Interviewer: This site on the ribonuclease VapC from Actinomycetota mixes greasy side chains, which favor burial, with acidic ones, which are costly to strip of water. How does a 74-residue helical minibinder cope with both?

The target is: MTVVVDTNVVLAALDPHDEEHARALAWYDLVDEDLVTTPLAVAEMDYLVARRSGRPGTQLLMTDLEAGALQVRWWATAMIETLAIARRWPELGLTDASLLALAPVVRTDRIATFDRRHFDAPRTADGDHFTLLP

The starting binder is: MSDSLKRFFRRGRFTVLLSRLFRRYHKKVEENGLNDEEKDKLFDKVTEVYVEIVRRARSGELDEESFEEILSRV

Designer: Every structure and binding outcome here is a model's prediction, not a measurement. Each design is compared with the template, the best binder so far.

Interviewer: Is R10S worse at binding than the starting template?

Designer: No, they're predicted to be comparable. Neither arginine nor serine at this spot in the binder's first helix keeps a hold on the target. The template stays.

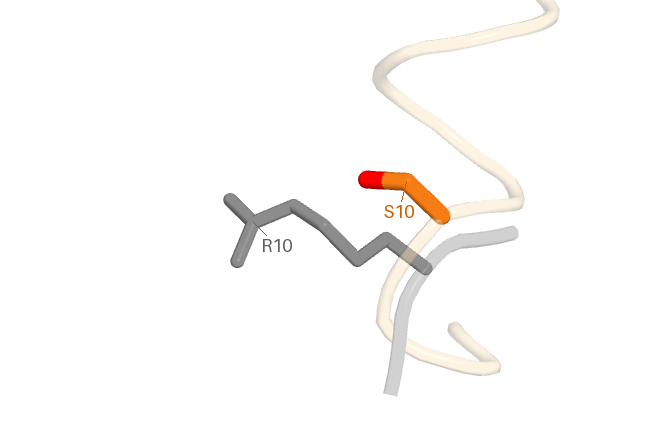
R10S, with the old side chain gray and the new orange; target residues, blue in close-ups, are too distant to appear here. Here and below, any dashes link polar atoms that lie close in one sampled model; the text goes by what most predictions agree on, which may be fewer bonds.

Interviewer: Is V16I better, worse or the same?

Designer: Worse, by prediction. In the binder's second helix, either side chain only grazes target Tyr28 and Asp29. Elsewhere, backbone hydrogen bonds appear, but binder Arg13 and Arg58 lose their salt bridges to target Asp32 and Glu66. Any cost seems indirect.

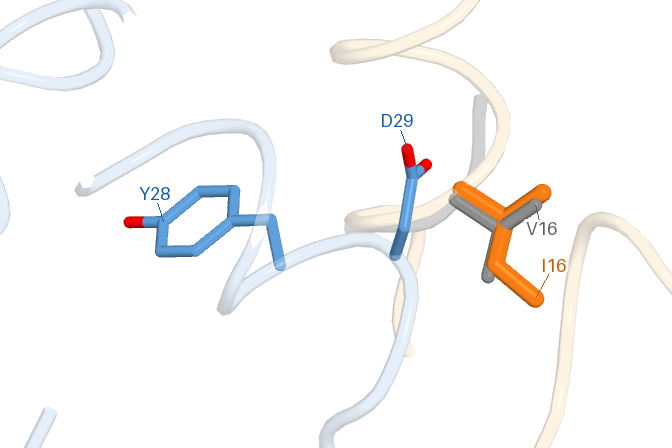
V16I beside target Tyr28 and Asp29.

Interviewer: I only have budget for designs that improve binding. Does R13K/V16K/T47E qualify?

Designer: It doesn't; predicted binding goes down. Binder Lys13 keeps the bridge to target Asp32, and Lys16 reaches the target backbone. In the binder's third helix, however, Glu47 loses threonine's hydrogen bond to the backbone of target Pro56. A charge against Pro56 and Leu60 may be costly, though no mutation is isolated.

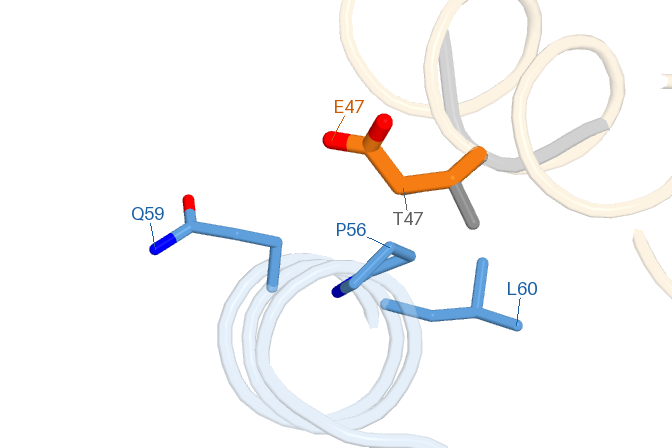
T47E with target Pro56, Gln59 and Leu60.

Interviewer: Does G12K/T15R/Y50H make the association less stable?

Designer: Yes, it's modelled as less stable. Binder Lys12 only brushes the target. Binder Arg15 trades threonine's hydrogen bond to the backbone of target Tyr28 for others nearby, and binder His50 lacks tyrosine's hydrogen bond to target Asp64. Either loss could matter.

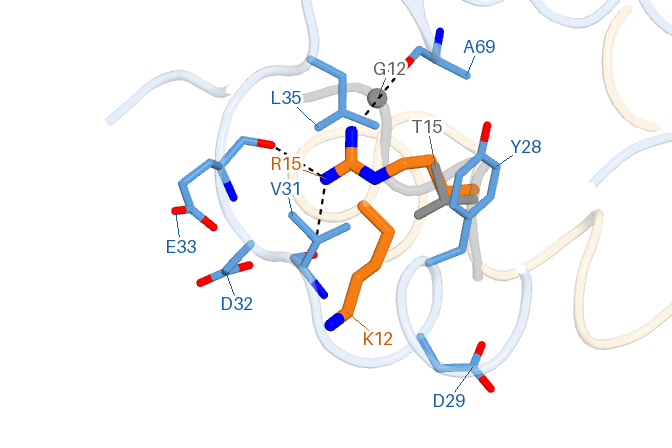
T15R and G12K with target residues including Tyr28, Val31, Glu33 and Ala69.

Interviewer: Is R13M/T15L/R58Y worse than the template?

Designer: Yes, far worse in the prediction. The binder gives up salt bridges to target Asp32 and Glu66, and its Leu15 rests against target Tyr28 without threonine's hydrogen bond. The new nonpolar contacts apparently cannot repay those combined losses.

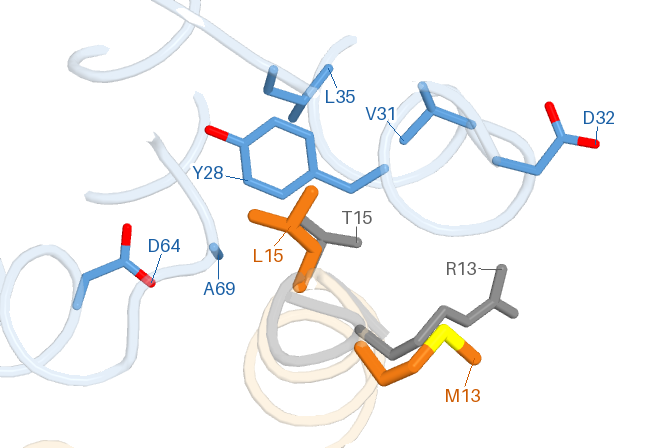
T15L and R13M with target residues including Tyr28, Asp32 and Leu35.

Interviewer: How does G12L compare: better, worse or the same?

Designer: About the same, as computed. Gly12 in the binder's loop skims target Ala69, and leucine finds no lasting partner, so its extra bulk probably goes unused. The starting binder remains the template.

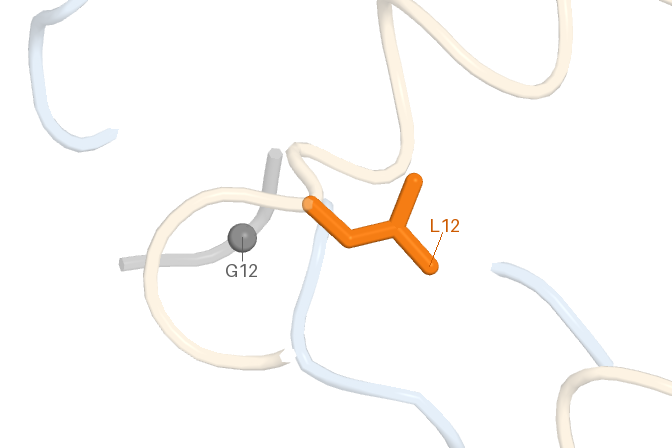
G12L, with the old binder laid onto the new pose and no target residue near enough to draw.

Interviewer: Does F22M/D44S/T47A earn a place in my budget?

Designer: It does; predicted binding goes up. Binder Met22 keeps phenylalanine's contacts with target Pro16, His21 and Leu25 but releases Leu14 and Leu60. Binder Ser44 draws back from target Pro56, while Ala47 lies against the target's Pro56 and Leu60 without threonine's hydrogen bond. Smaller or more flexible side chains may let the helices settle better, and binder Arg13 now reaches target Glu33. The credit belongs to the set, which becomes the template.

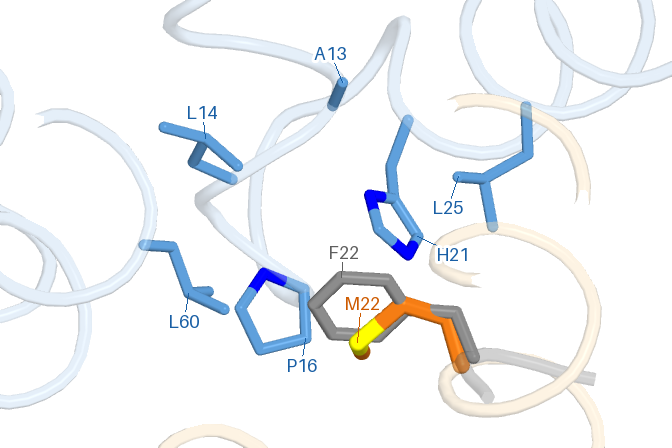
F22M with target residues including Leu14, Pro16, His21 and Leu25.

Interviewer: Does H26D destabilize the association?

Designer: Yes, it's expected to. Binder Asp26 still hydrogen-bonds to target His21, but loses histidine's packing against that residue and Pro16. This suggests the ring's surface matters beyond its hydrogen bond.

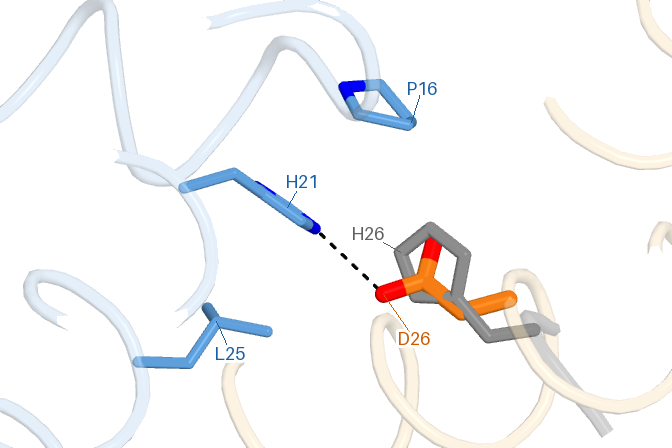
H26D with target Pro16, His21 and Leu25.

Interviewer: Is K39R worse at binding?

Designer: No, the predictions are comparable. Lysine and arginine, both long and positive, only skirt target His17 from the binder's third helix. The template keeps Lys39.

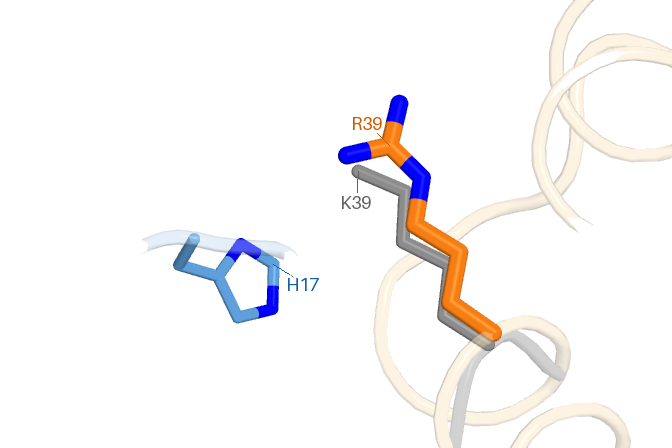
K39R beside target His17.

Interviewer: Is M22Y better, worse or the same?

Designer: Worse, in the model. Binder Tyr22 retains methionine's partners and adds packing and a backbone hydrogen bond at target Leu14, but binder Leu18 leaves target Leu60. A rigid ring may disturb neighboring contacts, which would also fit the improvement in the design that replaces Phe22.

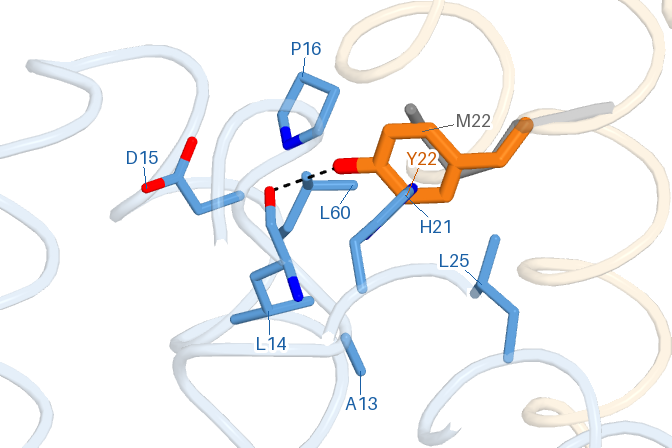
M22Y with target residues including Leu14, Pro16, His21 and Leu25.

Interviewer: If I pay only for improved binding, does F8R qualify?

Designer: It qualifies; computed binding goes up. Phe8 in the binder's first helix has no stable partner, whereas arginine hydrogen-bonds to the backbone of target Asp29 and lies against Asp32. A positive side chain plausibly suits this acidic stretch. Binder Val16 and Ser19 also gain hydrogen bonds to the target backbone. F8R joins the template.

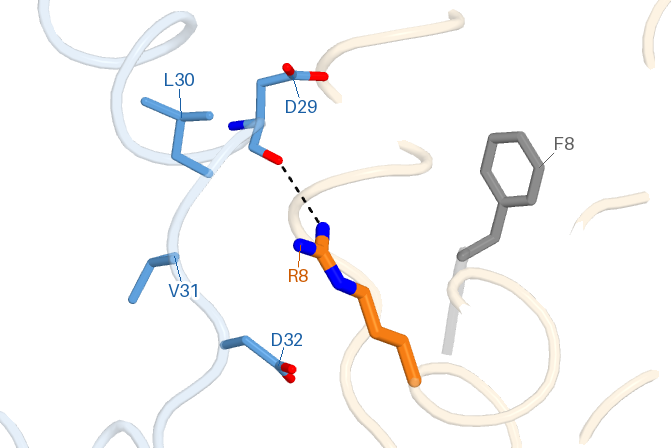
F8R with target Asp29, Leu30, Val31 and Asp32, the old binder laid onto the new pose.

Interviewer: Does A47L make the association less stable?

Designer: Yes, predicted stability falls. Binder Ala47 touches target Pro56 and Leu60, while leucine keeps only Pro56. Binder Phe14 loses target Ala67 and Ala69, and binder Leu18 loses Leu60, as though the larger side chain props the surfaces apart.

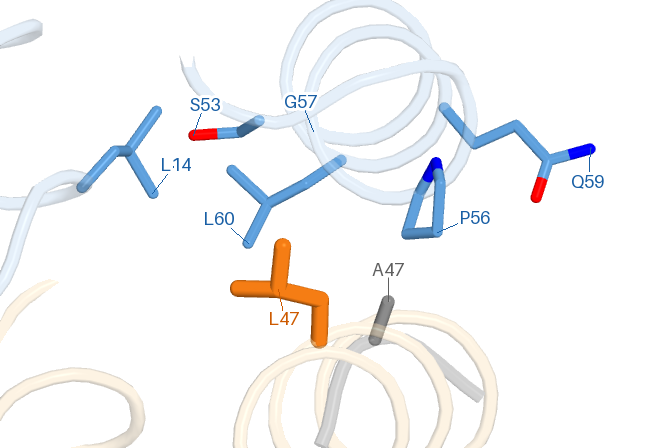
A47L with target residues including Pro56, Gly57 and Leu60.

Interviewer: Is R8F/R11Y/R23Q worse than the template?

Designer: Yes, predicted binding is much weaker. None of the new side chains holds the target. Binder Arg8's contacts vanish, as does Arg23's salt bridge to target Asp29, and the unchanged binder Arg13 loses its bridges to target Asp32 and Asp34. Undoing F8R probably explains part of the drop, but the other shares are unknown.

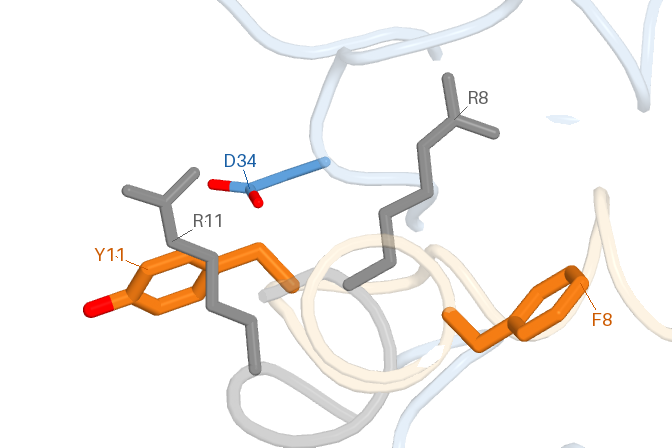
R8F and R11Y with target Asp34, the old binder laid onto the new pose.

Interviewer: Does S19M come out better, worse or the same?

Designer: Far worse, by prediction. Binder Ser19 hydrogen-bonds to the backbone of target Leu25 and nestles against Tyr28 and Asp29. Methionine cannot donate that bond and may not fit. The model cannot place this design reliably, so its contacts are unknown.

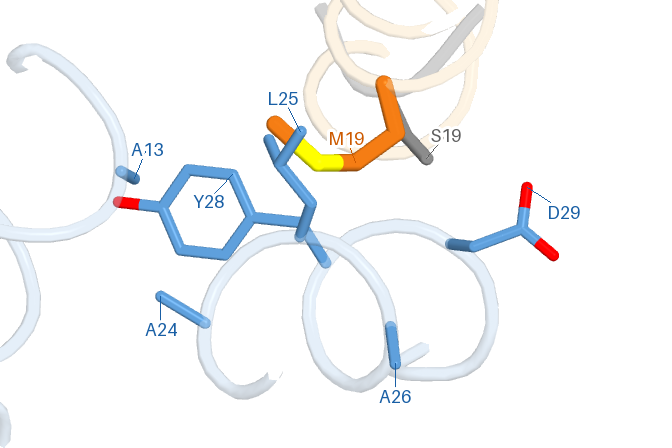
S19M laid onto the template's pose, with target residues including Leu25, Tyr28 and Asp29.

Interviewer: Is L18I/A47G/V51A worth my budget?

Designer: No; expected binding falls sharply. Binder Ile18 keeps target Tyr28 but swaps Leu60 for Leu14, and binder Gly47 hardly reaches Leu60. Binder position 51 stays marginal to target Thr63. Uncovering Leu60 may be the cost, and glycine may also loosen the helix, but these effects can't be separated.

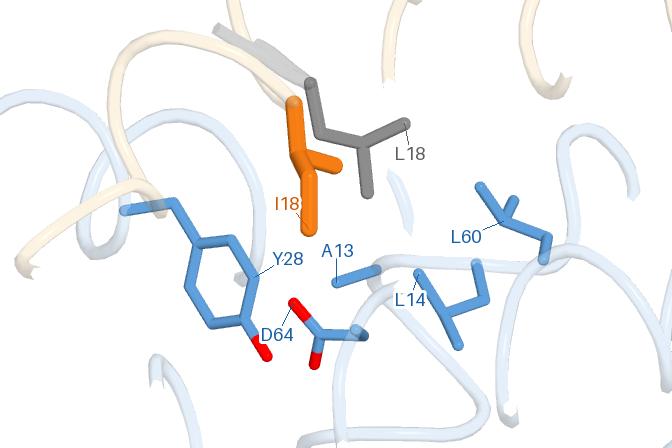
L18I with target residues including Leu14, Tyr28 and Leu60.

Interviewer: Does R13E/R23Y/E48R weaken the association?

Designer: Yes, greatly, according to the model. Binder Glu13 puts a negative charge near target Asp32, where arginine bridges both Asp32 and Asp34. Binder Tyr23 touches target Leu25 and Asp29 but forfeits the salt bridge, although binder Arg20 picks one up. Binder position 48 stays out of contact. Charge repulsion is a likely contributor, though it isn't isolated.

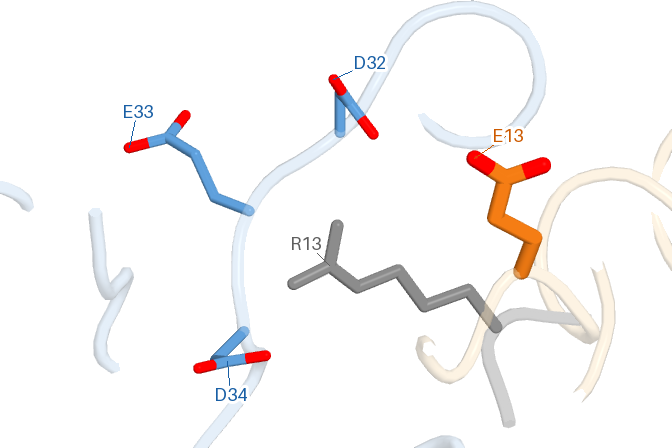
R13E with target Asp32, Glu33 and Asp34.

Interviewer: Which design is best overall?

Designer: The one carrying F8R/F22M/D44S/T47A. It's predicted to bind far better than the start, with a confidently modelled interface.

Its sequence is: MSDSLKRRFRRGRFTVLLSRLMRRYHKKVEENGLNDEEKDKLFSKVAEVYVEIVRRARSGELDEESFEEILSRV

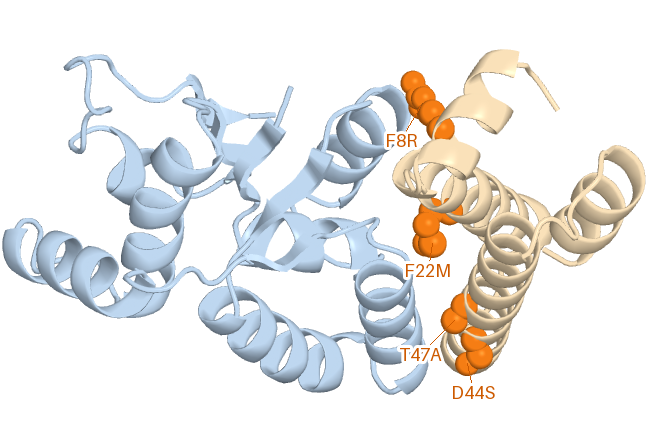
The final complex, with the target pale blue, the binder pale orange and the side chains changed by F8R/F22M/D44S/T47A as orange spheres.

Interviewer: What does this target want from a binder?

Designer: The predictions favor positive side chains facing the acidic stretch from target Asp29 to Asp34, supplied here by binder Arg8, Arg13 and Arg23. Beside them, the small hydroxyl side chains of binder Thr15 and Ser19 bond to the target backbone.

They also favor closely fitted cover for the nonpolar surface. Binder Leu18, Phe43, a small Ala47 and Tyr50 surround target Leu60, with the tyrosine also bonding to target Asp64. The binder's flexible Met22 and the rings of Tyr25 and His26 cover target Pro16, while binder Phe14 covers target Ala67 and Ala69.

In the binder, they argue against extra bulk at positions 16, 19 and 47, tyrosine at 22 and aspartate at 26. On the less certain evidence of combined mutations, they also discourage removing the arginines that face the acids, reversing their charge, or leaving target Leu60 uncovered.